Scientist: The target is a thioredoxin-like fold domain-containing protein from a Candidatus Bathyarchaeota archaeon: MEEEAVLFVKSEKIEHVEWSMPHHDHWCSAGYRATKTDFVLGEEDRKAVEALEKSGLNYKVIDLTFASAATRLKAKLEGVNTTPTLTYKGRKIKGLQQILNMLTAVANIQQK

The starting nanobody, numbered sequentially along its chain, is: EVQLVESGGGLVQAGGSLRLSCVASGIHFNVGAMAWYRQPPGNERDWVATIRPDETQYADSVKGRFTVSRDNAKNTLYLQMNSLEPEDTATYYCWDKIYDIWGQGTLVTVSS

In silico complex, binder last:
């Protein structure tokens, strides 16, 4: 059974400003701000996901932004304090460049 | 909360074309793998197509007729279906690998 890689990421909140009134509405002299909240993966998290997908490894992603409080606490207690962080075969690899290096090494072995 | 919503299904005659859309909400989008699946009436869910950061893959039964694409600016996954056959009748689902979530599905019926 192939061990599953687990990639921890943290999506970032983005707020979009939306105006809810027509610009010619005479009973509202000032627009009001309505925000729409979306989330986006930061560049390093995105590149880590991309590289992991290309690697062919069996993996899953835990986005800490959407994870339960219990899951976030467990991750922190296990030493996941930055993202991207990859856990694979009992190792914890922190940071995009270190993850890329590991995935390259795995790809070379698998191509034999 | 991350959600996927499919649309564009309907009734179409054999030989016709239809374009399905899958809009992601709650996350502004990115480079993970996404896929289309379909479930014919009374049958199990079958894989149709996968889009990855640098490649696309198709089931043999749809190769040459279906094209998957993605518009990251609109946070939307597409499935262009051409030369439709009655055997393509199914509920079509989109799937996101990063969050392991499914849309609710959109029904495509291809009449003779």
């Amino acid at each position: 059974m192939e061990e599953e890689a687990v990639l921890f990421v943290k999506s970032e909140k983005i707020e979009h400003v939306e105006w809810s009134m027509p610009h010619h509405d005479h009973w509202c002299s000032a627009g009001y701000r309505a925000t729409k909240t979306d989330f986006v993966l930061g560049e390093e998290d995105r590149k880590a996901v991309e590289a992991l997908e290309k690697s062919g490894l069996n993996y899953k992603v835990i986005d800490l932004t959407f994870a339960s409080a219990a899951t976030r606490l467990k991750a922190k207690l296990e030493g996941v304090n930055t993202t991207p962080t990859l856990t694979y075969k009992g190792r914890k690899i922190k940071g995009l460049q270190q993850i890329l290096n590991m995935l390259t090494a795995v790809a070379n072995i698998q191509q034999k | 909360e991350v959600q996927l919503v499919e649309s564009g299904g309907g009734l179409v005659q054999a030989g016709g074309s239809l374009r399905l859309s899958c809009v992601a909400s709650g996350i502004h989008f990115n480079v993970g793998a996404m896929a289309w699946y379909r479930q014919p009436p009374g049958n199990e869910r079958d894989w149709v197509a996968t889009i990855r950061p640098d490649e696309t893959q198709y089931a043999d039964s749809v190769k040459g007729r279906f094209t998957v694409s993605r518009d990251n600016a609109k946070n939307t996954l597409y499935l262009q279906m051409n030369s439709l056959e009655p055997e393509d009748t199914a509920t079509y689902y989109c799937w996101d690998k990063i969050y392991d979530i499914w849309g609710q599905g959109t029904l495509v019926t291809v009449s003779s």

All structures and effects on binding here come from computation, not experiment.

What does P53→L/I98→V do, in the binder's CDR2 and CDR3?

Colleague: It is predicted to weaken binding. Binder L53 keeps the proline's contact with target E50 but loses target E53, while V98 keeps target V61 but loses V49. Binder I27 and D54 also let go of target F39 and K54. The starting design remains the incumbent, our best so far.

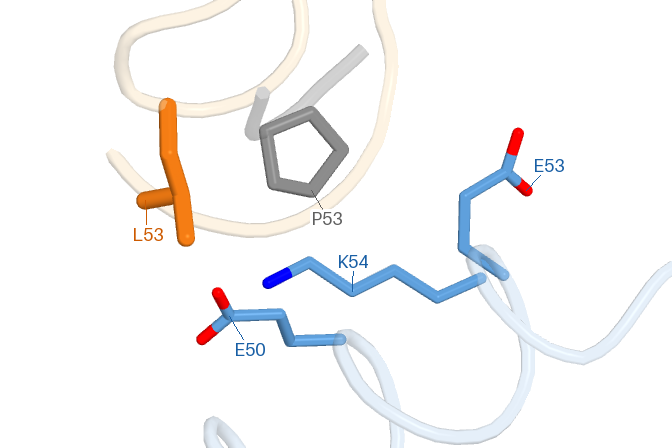
P53→L near target E50, E53 and K54, with the old side chain gray, the new one orange and target residues blue. Throughout, dashed lines are the polar contacts of just the one model drawn; the text goes by what most predictions agree on, which may be fewer bonds.

Scientist: And P53→R/Y99→A, in the same loops?

Colleague: Predicted binding weakens greatly, with no reliable placement of the binder. Alanine cannot reproduce binder Y99's hydrogen bond to target D63 or its ring packing against D63 and F66, but the arginine may share the blame.

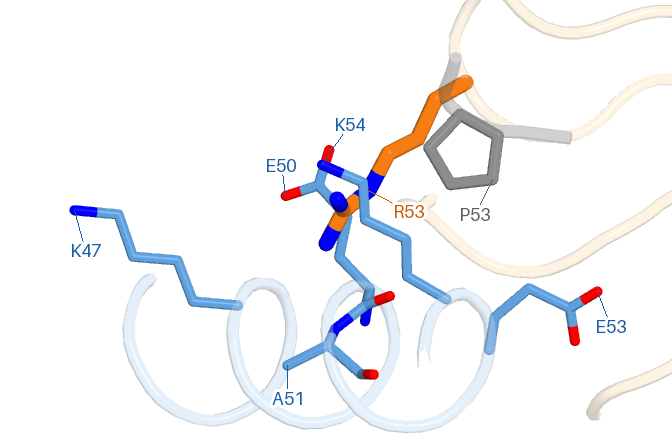
P53→R overlaid on the earlier pose, near target E50, E53 and K54.

Scientist: What about Y99→P alone?

Colleague: That is predicted to weaken binding severely, and the pose becomes uncertain. Proline has neither the aromatic ring nor the hydroxyl that meet the target, and it may constrain CDR3 too.

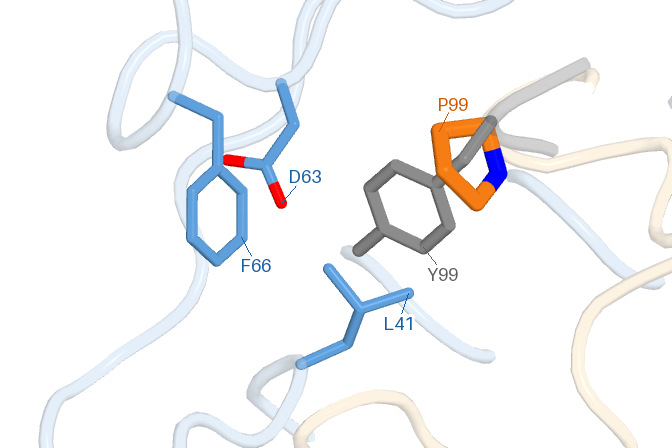
Y99→P overlaid on the earlier pose, near target D63 and F66.

Scientist: How does K97→H fare in CDR3?

Colleague: Modelled binding is much weaker, without a trustworthy pose. Binder K97 forms a salt bridge with target E53 and lies against Y59. Histidine, shorter and mostly neutral, probably cannot do both jobs.

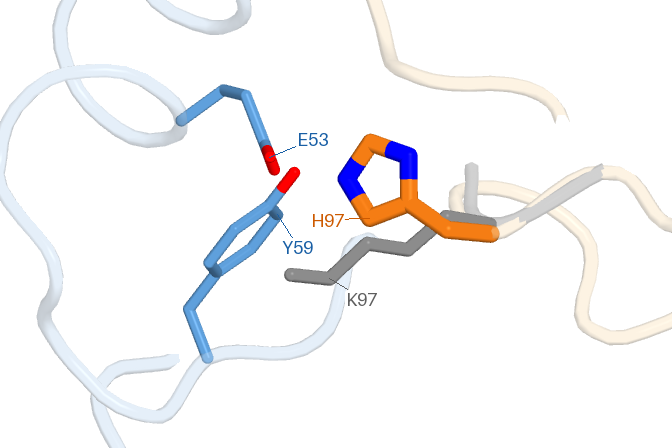
K97→H overlaid on the earlier pose, beside target E53 and Y59.

Scientist: Suppose the step is just I98→V.

Colleague: It is predicted to strengthen binding and becomes the incumbent. Valine keeps the contact with target V61 and gives up V49, so the smaller side chain may simply fit better. This also points to P53→L as the liability in the first step.

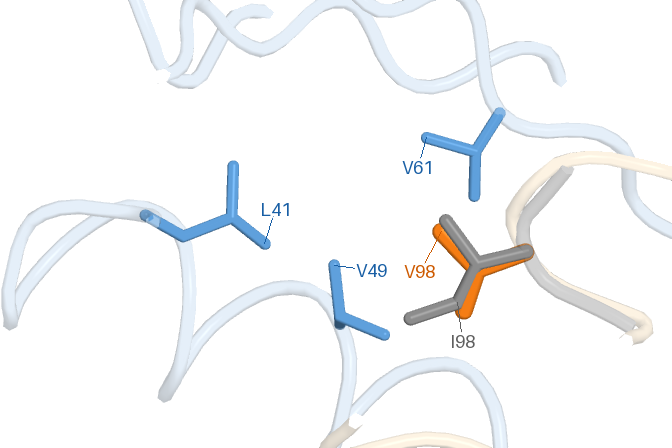
I98→V beside target V49 and V61.

Scientist: Then V98→L?

Colleague: The prediction is weaker binding, so valine stays. Leucine reaches both target V49 and V61, as isoleucine does. Both trail valine, suggesting that this hydrophobic spot has limited room.

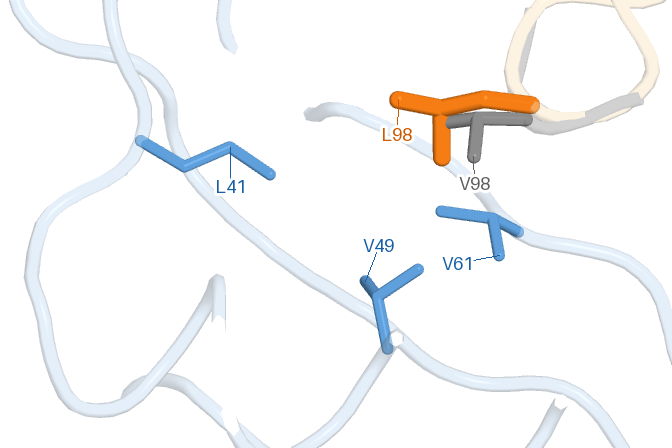
V98→L beside target V49 and V61.

Scientist: What happens with G32→D/V98→I, across CDR1 and CDR3?

Colleague: Computed binding weakens sharply, leaving no dependable pose. Binder G32 only grazes target V49, and aspartate would put a charge by that hydrophobic residue, near acidic E53. The starting design accommodates I98, so I suspect the aspartate, though it is not tested alone.

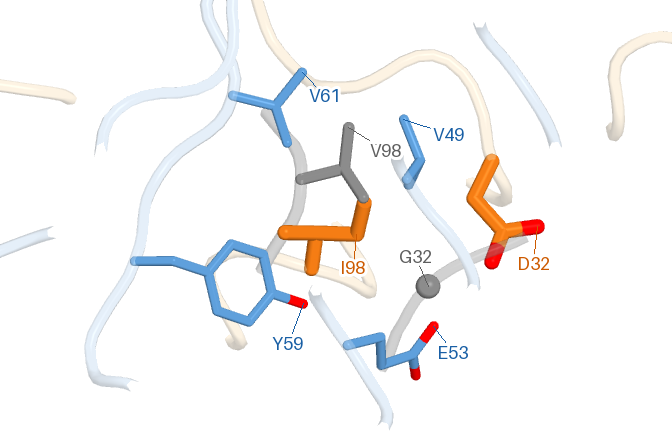
G32→D/V98→I near target V49, E53 and V61.

Scientist: And N30→F, in CDR1?

Colleague: This replacement is predicted to strengthen binding and is carried forward. Neither residue touches the target consistently, and binder R52 even loses its packing against target E53. The contacts don't explain the gain.

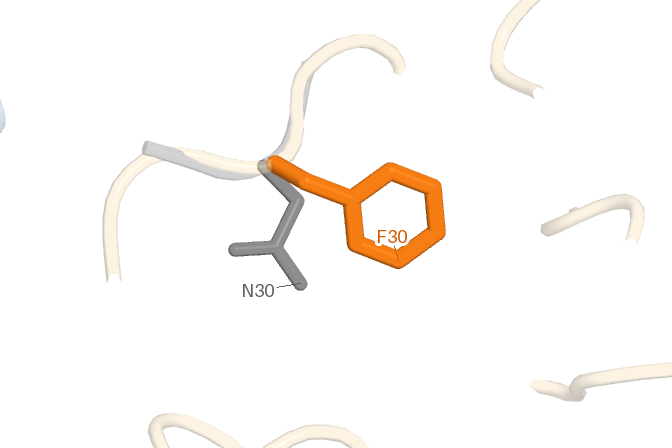
N30→F, with no target residue close enough to draw.

Scientist: Back in CDR3, what does Y99→I give?

Colleague: A large predicted weakening, with no convincing pose. Isoleucine is hydrophobic, but it offers target D63 no hydrogen bond and F66 no flat ring, so hydrophobicity alone seems insufficient.

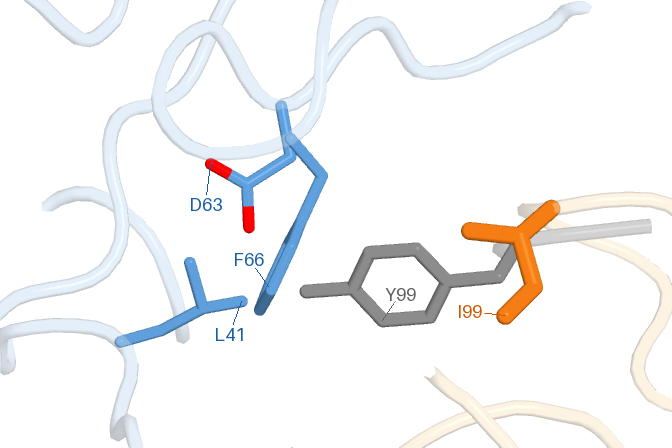
Y99→I overlaid on the earlier pose, near target D63 and F66.

Scientist: How about Y99→F?

Colleague: It too is predicted to weaken binding greatly. The ring still rests on target D63, but the hydrogen bond and F66 contact disappear, although binder R52 regains its packing on target E53. Only a hydroxyl is removed, which suggests that this group anchors the tyrosine.

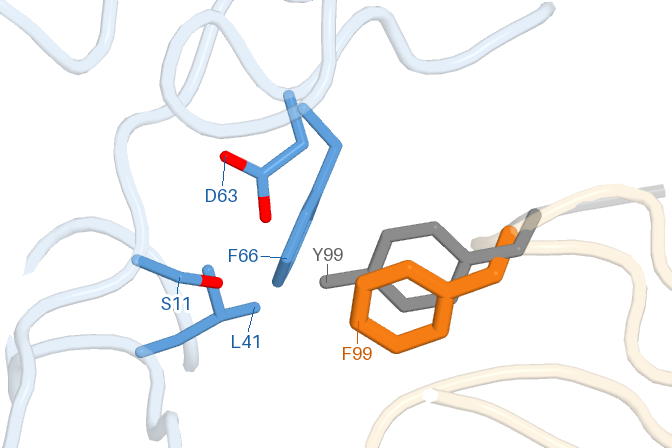
Y99→F beside target D63 and F66.

Scientist: What of V31→L/R52→M, in CDR1 and CDR2?

Colleague: Binding is predicted to be far weaker, and no pose is credible. In the incumbent, binder V31 sits against target R46 and V49, and binder R52 pairs with target E53. Leucine may crowd the helix, and methionine cannot form a salt bridge, but their effects aren't separable.

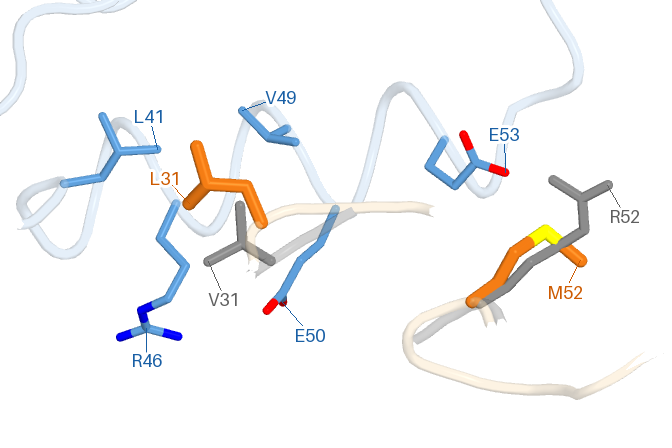
V31→L/R52→M overlaid on the earlier pose, near target R46, V49 and E53.

Scientist: And G26→V/Y99→D, in CDR1 and CDR3?

Colleague: The pair weakens modelled binding drastically and leaves the placement unresolved. Valine adds bulk where binder G26 skims target D38, F39 and F66. Aspartate removes the tyrosine's contacts and would face the like charge of target D63. Either could contribute.

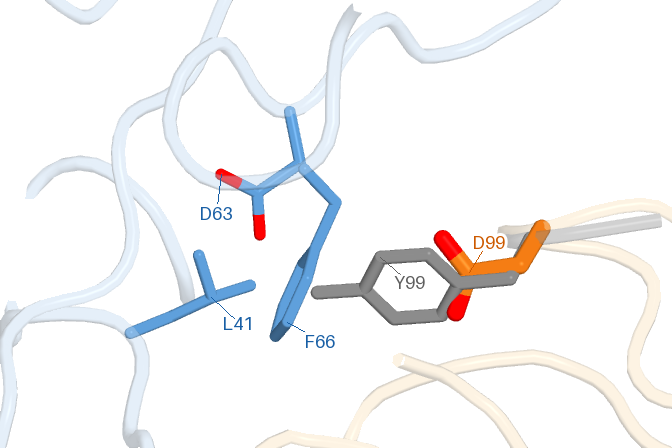
Y99→D overlaid on the earlier pose, near target D63 and F66.

Scientist: What comes of H28→I/A33→R, both in CDR1?

Colleague: Together they are predicted to strengthen binding, giving a new incumbent. Binder I28 keeps the backbone hydrogen bond to target F39 and adds packing on D38. Binder R33 touches target E53, as alanine does, and adds a salt bridge. Binder K97 trades its own bridge with E53 for a hydrogen bond to target Y59's backbone. Neither replacement can take sole credit.

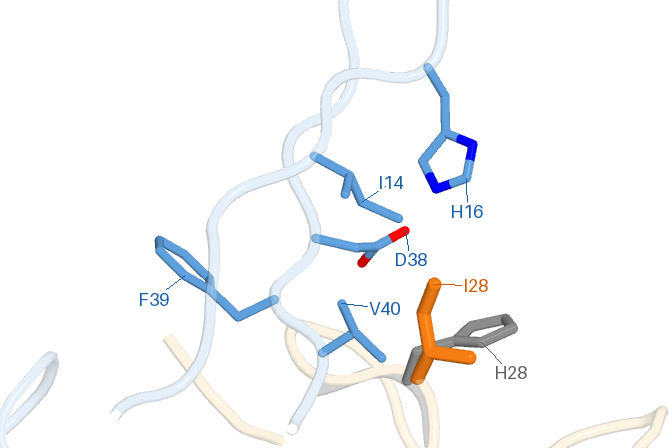
H28→I beside target D38 and F39.

Scientist: Does V31→A matter?

Colleague: Predicted binding is essentially unchanged, and valine stays. Alanine retains target E50 but no longer reaches R46 or V49, so those contacts apparently contribute little.

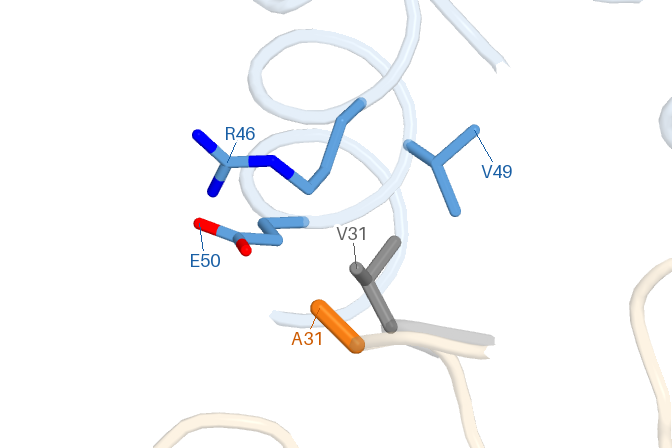
V31→A beside target R46, V49 and E50.

Scientist: And Q57→T, in CDR2?

Colleague: Computed binding stays about level, as does the incumbent. Neither side chain has a lasting contact with the target, which fits a neutral exchange.

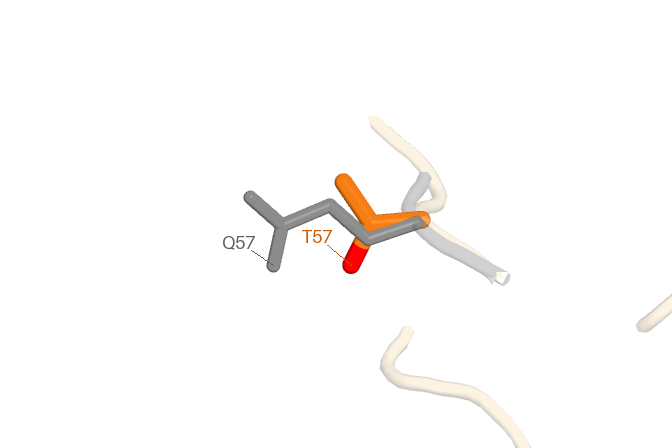
Q57→T, with no target residue within drawing range.

Scientist: What does R33→H do?

Colleague: It is predicted to weaken binding. Histidine still touches target E53, but a hydrogen bond replaces the salt bridge, and binder K97 loses its bond to target Y59's backbone. Arginine's charge and reach probably suit this site better.

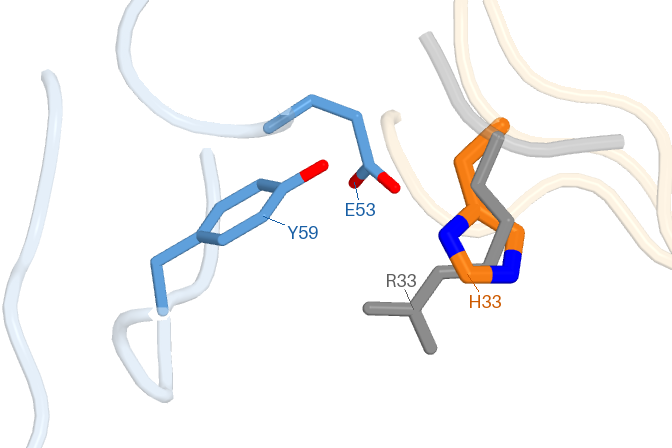
R33→H beside target E53 and Y59.

Scientist: How does I27→S fare, in CDR1?

Colleague: Modelled binding weakens. Binder I27 lies against target F39, whereas serine makes a backbone hydrogen bond to it. Binder I28 meanwhile loses its own bond to F39 and its contact with target D38. The hydrophobic side chain may keep the loop aligned along this strand.

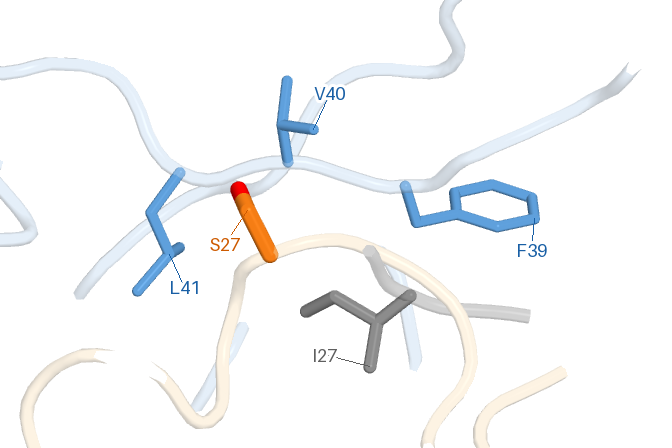
I27→S near target F39, with the old binder overlaid on the new pose.

Scientist: And R52→P?

Colleague: That is predicted to weaken binding substantially. Proline hardly reaches target E53, so arginine's packing and salt bridge go, and binder P53 slips off target E50. Consecutive prolines may also distort CDR2.

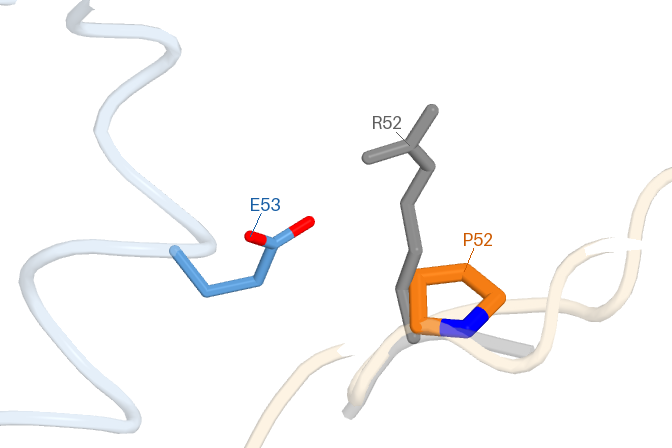
R52→P near target E53.

Scientist: What about R52→S/K97→R?

Colleague: The prediction is weaker binding, so the incumbent stands. Binder R97 preserves lysine's packing and backbone hydrogen bond with target Y59, while S52 offers target E53 just a hydrogen bond. The lost salt bridge is the likelier cause, though neither replacement is isolated.

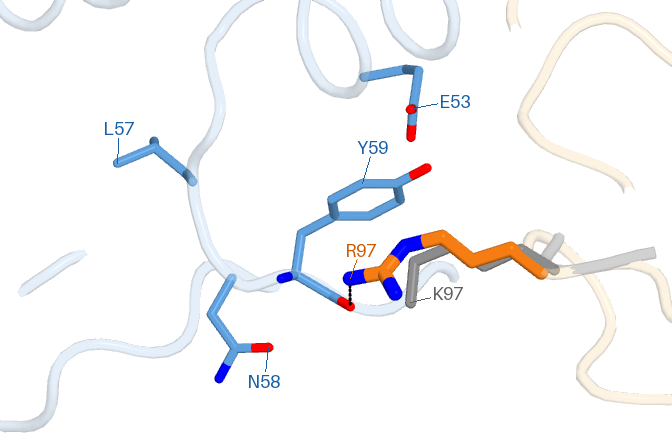
K97→R beside target E53 and Y59.

Scientist: Which design comes out best?

Colleague: The one carrying H28→I/N30→F/A33→R/I98→V. It is predicted to bind far more strongly than the start, with moderate confidence in the modelled interface. Its sequence is: EVQLVESGGGLVQAGGSLRLSCVASGIIFFVGRMAWYRQPPGNERDWVATIRPDETQYADSVKGRFTVSRDNAKNTLYLQMNSLEPEDTATYYCWDKVYDIWGQGTLVTVSS

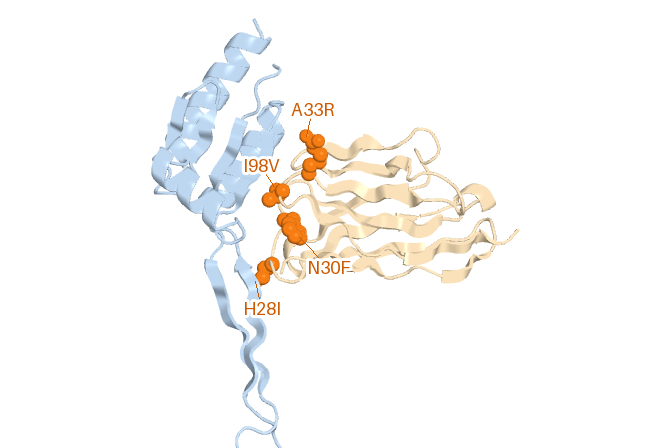
The final complex, target pale blue and binder pale orange, with side chains that differ from the start as orange spheres.

Scientist: So what does this target want from a binder?

Colleague: The predictions favor tyrosine at binder position 99, with its hydroxyl on target D63 and its ring against F66. Around target E53 in the helix, they favor arginines at binder positions 33 and 52, with proline at 53. The strand bearing target Y59 and V61 suits a long, positively charged side chain at 97 and a compact valine at 98. At target D38 and F39, the preference is for isoleucines at binder positions 27 and 28, with backbone hydrogen bonding. Phenylalanine at 30 helps for unclear reasons, while 31 and 57 tolerate the smaller residues tried.

The predictions argue against replacing binder Y99, enlarging V98, making I27 polar, or giving up positive charge near target E53. More tentatively, they discourage bulk or charge at binder G26 and G32, which are changed only alongside other positions.